Scientist: The starting design is a 65-residue minibinder against the ribosomal protein S18 acetylase RimI from Bacteroidota.

The target is: MPFTGFSFFELHAATIIKPFECGDTDLNGFLNDKAIPYKKDLLATTYILENENKTIAYLSIYNDALAVQENQFASKTAFKRWIKEILSHRKRHLRQFPAIKIGRLAVCETTKKERKGIGKALVNFVIDLALEQNNKCACQLLTVDAYEKSLGFYEKLGFKFLSENDNGEDTRQMFYDLRPLMNTLNED

The starting design is: MRVDFSGKSEPEVWKFMYDYKKRLREKSSIKNEAFFSFLEMFFYTKVLDEWKKNGGRLTLYLPPV

How does it sit?

Colleague: Binder helix 1 lies against target L131, L181 and L185, while helix 2 runs from target F3 and F8 past A121 and N124 to K120. Every structure and effect here is computed, with no binding measurements behind it.

Scientist: The first trial combines W14F, Y18N and D49Y. What do those residues touch?

Colleague: W14 packs on target N124, I127, L131 and L181, Y18 hydrogen-bonds to target E132 and touches L185, and D49 forms a salt bridge with target K120. Predicted affinity falls sharply, and the variant cannot be placed reliably. Shrinking two aromatics probably strips away packing, though no single substitution can be blamed.

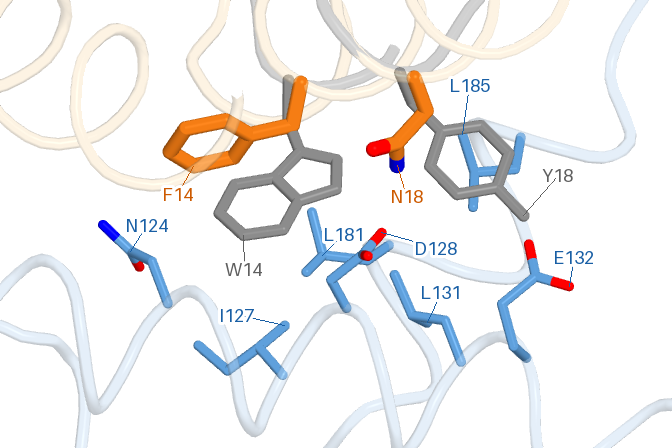
W14F and Y18N, laid onto the parent's pose near target L131, E132 and L181, with old side chains gray, new ones orange and target residues blue. The close-ups each come from a single predicted structure, whose polar contacts are dashed; the description keeps to bonds found in a majority of the models.

Scientist: What about W14Y with F35V?

Colleague: W14 has that same patch, and F35 covers target F3, F6, S7 and F8. The result is a large predicted loss. Y14 hydrogen-bonds to target D128 but leaves N124 and I127, while V35 reaches only F8. Reduced hydrophobic coverage at either site could be responsible.

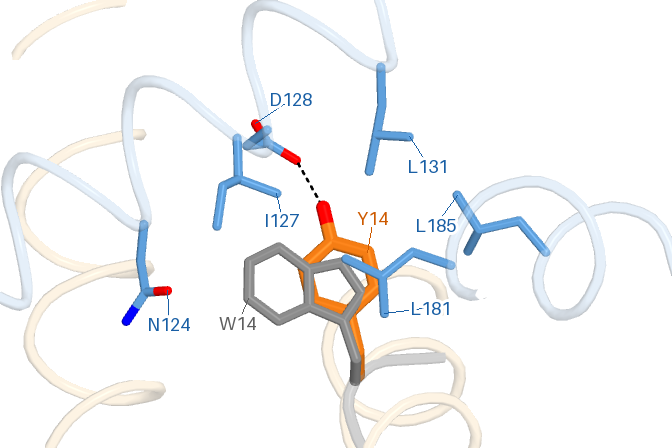
W14Y beside target I127, D128, L131 and L181.

Scientist: And D19R, M41A and T45A together?

Colleague: D19 has no lasting contact, M41 lies on target N124, F125 and D128, and T45 touches target K120 and hydrogen-bonds to N124. Predicted affinity rises, making this the new parent. R19 bonds to the target's E187 backbone, A41 stays on N124 and F125 with a backbone hydrogen bond to N124, and A45 keeps K120. Smaller side chains may seat helix 2 better, and arginine may suit the target's acidic tail, but their shares cannot be separated.

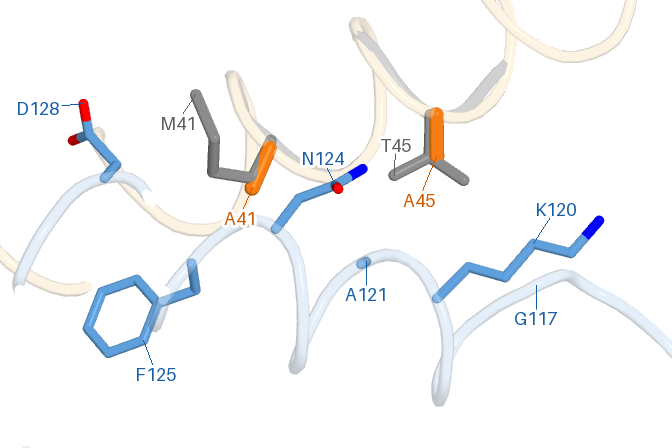
M41A and T45A facing target K120, N124, F125 and D128.

Scientist: What does F38L do?

Colleague: F38 nestles among target F3, F8, L49, A121 and L122. Predicted affinity is far lower, and no dependable binding mode emerges. Leucine is hydrophobic too, so this pocket probably needs the ring's size and flat shape.

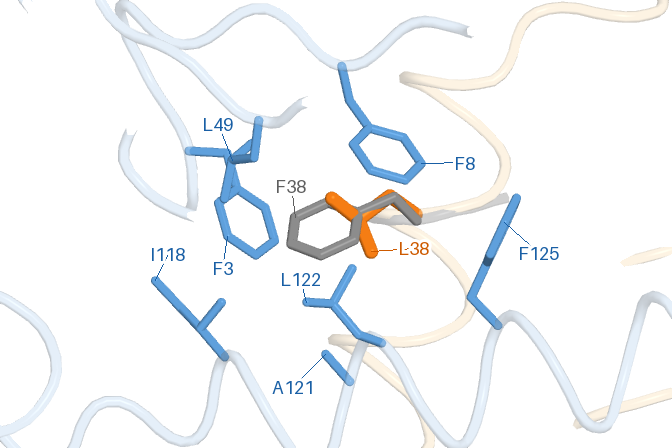
F38L among target F3, F8, L49, A121 and L122.

Scientist: How does A45S fare?

Colleague: A45 rests on target K120. The substitution is predicted to boost binding and joins the parent. S45 hydrogen-bonds to target N124, and binder W14 gains a bond to D128, although A41 loses its backbone bond. A small hydroxyl-bearing side chain plausibly suits the asparagine's amide.

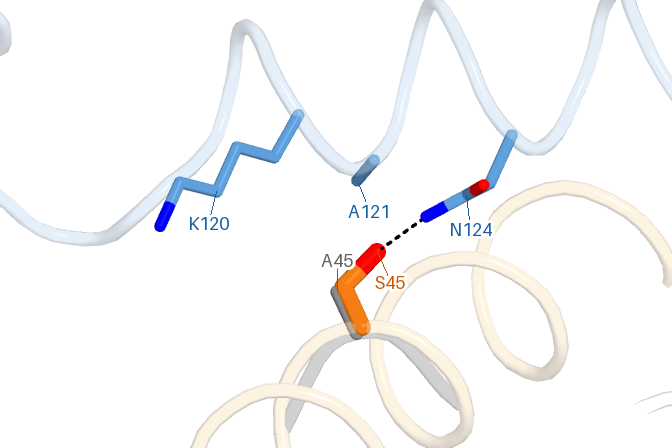
A45S near target K120, A121 and N124.

Scientist: Next is P11S with I30T.

Colleague: P11, in helix 1, packs on target L181 and T184, while I30 sits in a loop with no regular target contact. Predicted affinity falls steeply. S11 only grazes T184, and T30 stays off the target. Losing proline's nonpolar ring may be costly, but I30T could also disturb the binder's fold.

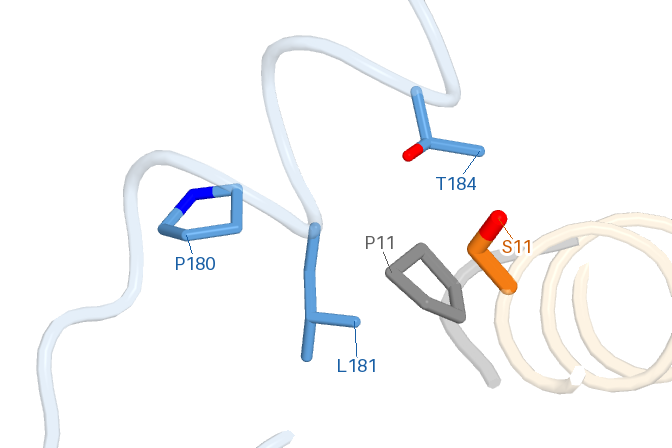
P11S beside target P180, L181 and T184.

Scientist: What about R19M and K52N?

Colleague: In this parent, R19 only brushes target L185 and E187, and K52, in helix 2, brushes target K156. Predicted affinity is about the same, so the parent stays. M19 skims L185 and N52 loses touch, suggesting that these fringe charges contribute little.

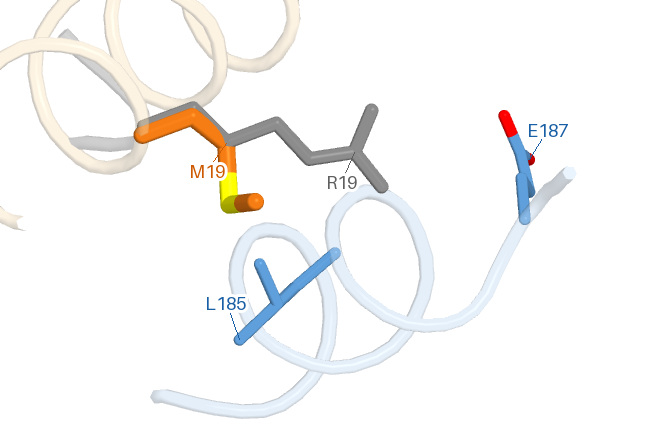
R19M near target L185 and E187.

Scientist: And A34V?

Colleague: A34, early in helix 2, sits against target F8 and Y47. This is a predicted loss, even though V34 keeps both and adds F9. The space may be tight, or valine's branching may suit the helix less well than alanine does.

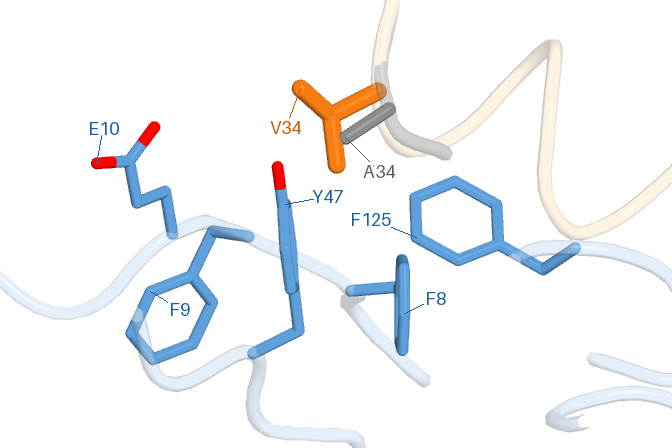
A34V against target F8, F9 and Y47.

Scientist: What happens with E40F and Y44L?

Colleague: Both are in helix 2, where E40 has no persistent target contact and Y44 leans on target N124. Predicted affinity is higher, and both substitutions enter the parent. Neither new residue holds a contact with the target, so direct packing doesn't explain it. Binder P11 gains target P180, and W14 regains N124 and I127 while giving up L185 and its D128 hydrogen bond. The pair may shift how the helices sit.

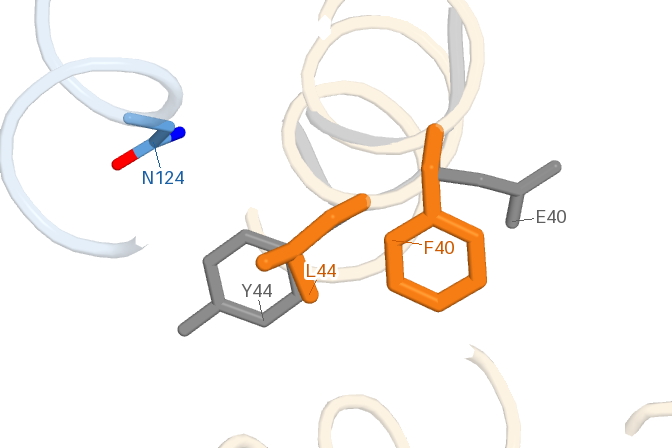
Y44L and E40F with target N124.

Scientist: How about D49L?

Colleague: D49 still pairs with target K120. Predicted affinity holds steady, and the parent is kept. L49 of the binder hardly meets the lysine, so the salt bridge seems dispensable, perhaps because water competes for both charges.

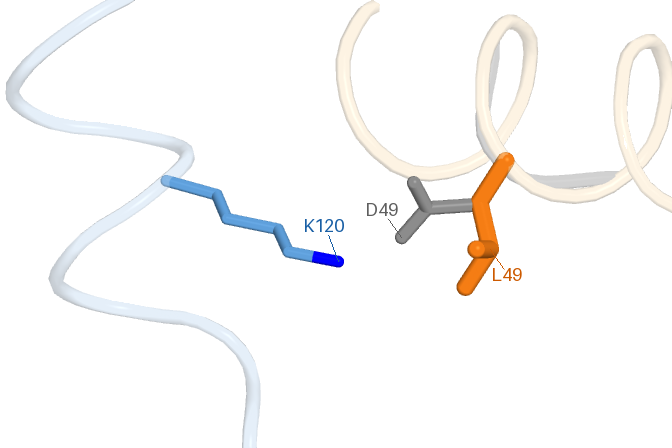
D49L beside target K120.

Scientist: And F42H?

Colleague: F42 packs on target F3 and A121. There is no clear predicted change, so it isn't adopted. H42 keeps both contacts and hydrogen-bonds to the target's K116 backbone, which may offset its less hydrophobic ring.

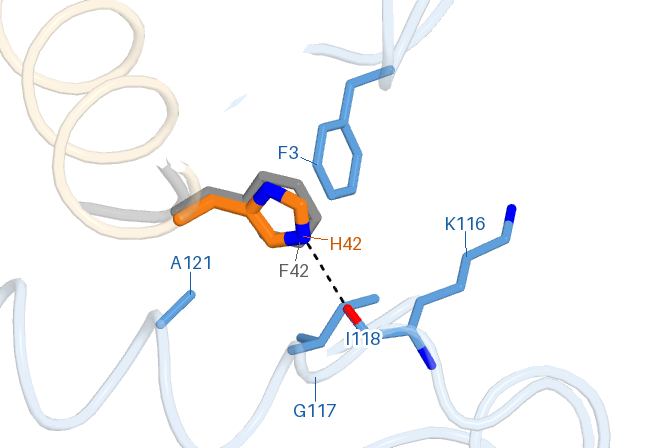
F42H near target F3, K116 and A121.

Scientist: Now K22M with A41N?

Colleague: K22, in helix 1, forms a salt bridge with target E132, and A41 touches target N124 and F125. Predicted affinity stays level, as does the choice of parent. M22 drops the bridge and binder Y18 loses its bond to E132, while N41 keeps its packing and hydrogen-bonds to target D128. These effects may cancel.

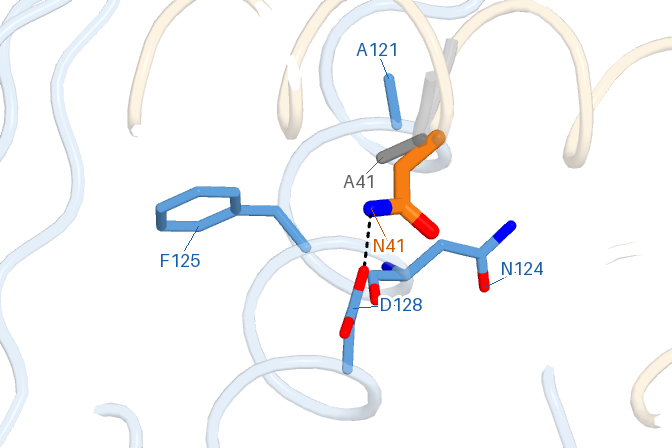
A41N facing target N124, F125 and D128.

Scientist: What of E12Q and F35W?

Colleague: E12 glances off target T184, and F35 now rests on target S7 and F8. Predicted binding is much as before, and neither is carried forward. Q12 remains marginal, while W35 extends to target F3 and F6. This edge apparently has room for a larger ring without clearly rewarding it.

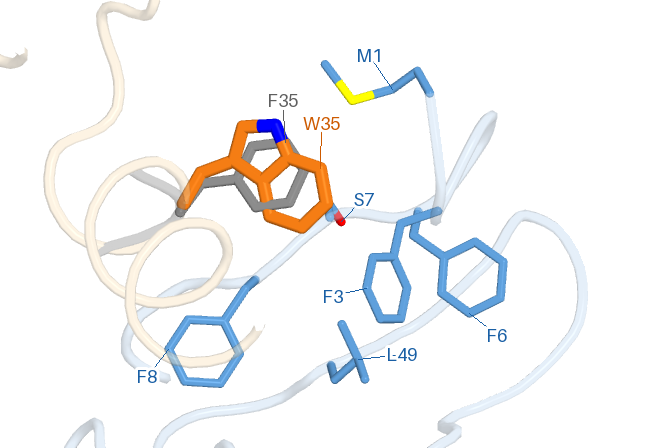
F35W over target F3, F6, S7 and F8.

Scientist: And K46R?

Colleague: K46 hydrogen-bonds to the target's K116 backbone. Predicted affinity is essentially unchanged, and the parent keeps lysine. R46 forms no lasting contact, so that bond is probably worth little.

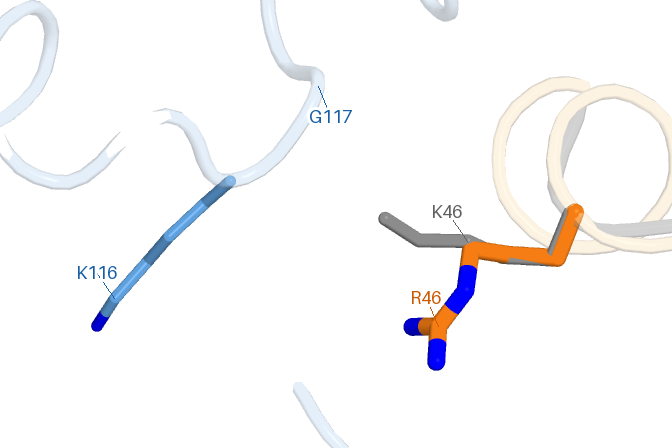
K46R near target K116 and G117.

Scientist: What about K22R with A34M?

Colleague: K22 pairs with target E132, and A34 meets target F8 and Y47. The combination is predicted to diminish binding. R22 preserves the salt bridge and M34 adds target F125, but binder W14 and Y18 both lose target L131. Given A34V, extra bulk at 34 is the likelier cause, though it isn't isolated here.

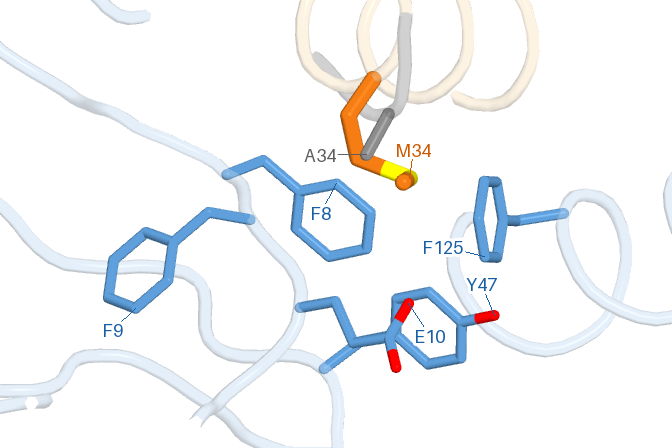
A34M beside target F8, Y47 and F125.

Scientist: And F35L, S45T and K46L?

Colleague: F35 lies on target S7 and F8, S45 bonds to target N124, and K46 to the target's K116 backbone. Predicted affinity is similar, so the parent stands. L35 just brushes F8 and L46 loses contact, while T45 keeps the N124 bond and adds K120. The hydroxyl may be what counts at 45. The tolerance of leucine at 35 also hints that W14Y contributed to the earlier predicted loss with F35V.

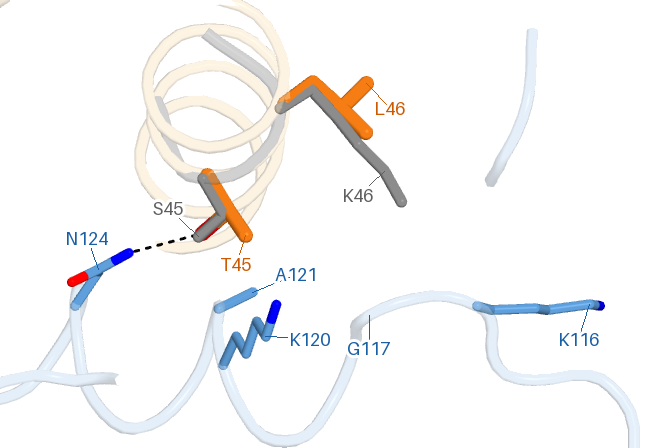
S45T and K46L near target K116, K120 and N124.

Scientist: Which design is best overall?

Colleague: The one carrying D19R, E40F, M41A, Y44L and T45S. It has a confidently modelled interface and far higher predicted affinity than the start.

Its sequence is: MRVDFSGKSEPEVWKFMYRYKKRLREKSSIKNEAFFSFLFAFFLSKVLDEWKKNGGRLTLYLPPV

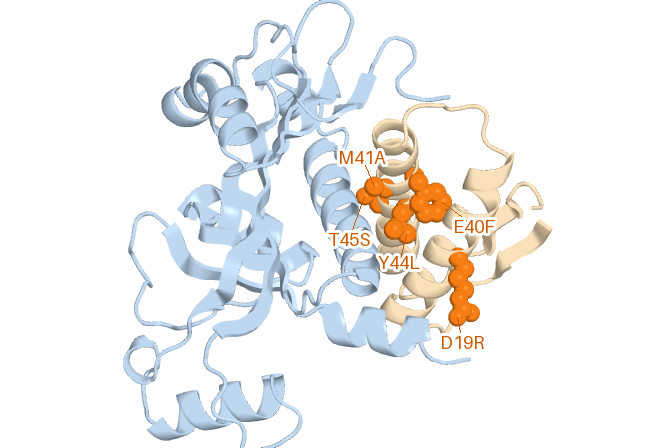
The final complex, with the target pale blue, the binder pale orange and side chains that differ from the start as orange spheres.

Scientist: So what does this target want from a binder?

Colleague: The predictions favor a hydrophobic core, with binder F38 in the pocket around target F3, F8 and L122. They also favor keeping P11, W14 and Y18 along target L181, I127 and L131, although those were only changed in combinations. On helix 2, they favor alanine at 34, a compact residue at 41 and a hydroxyl at 45 for target N124, with F40 and L44 helping as a pair, apparently indirectly.

Binder position 42 accepts either ring tried, 35 appears to take leucine or tryptophan, and the charges at 19, 46, 49 and 52 look optional. The predictions argue against shrinking F38, trimming the helix 1 aromatics or enlarging A34, even when a larger residue touches more of the target.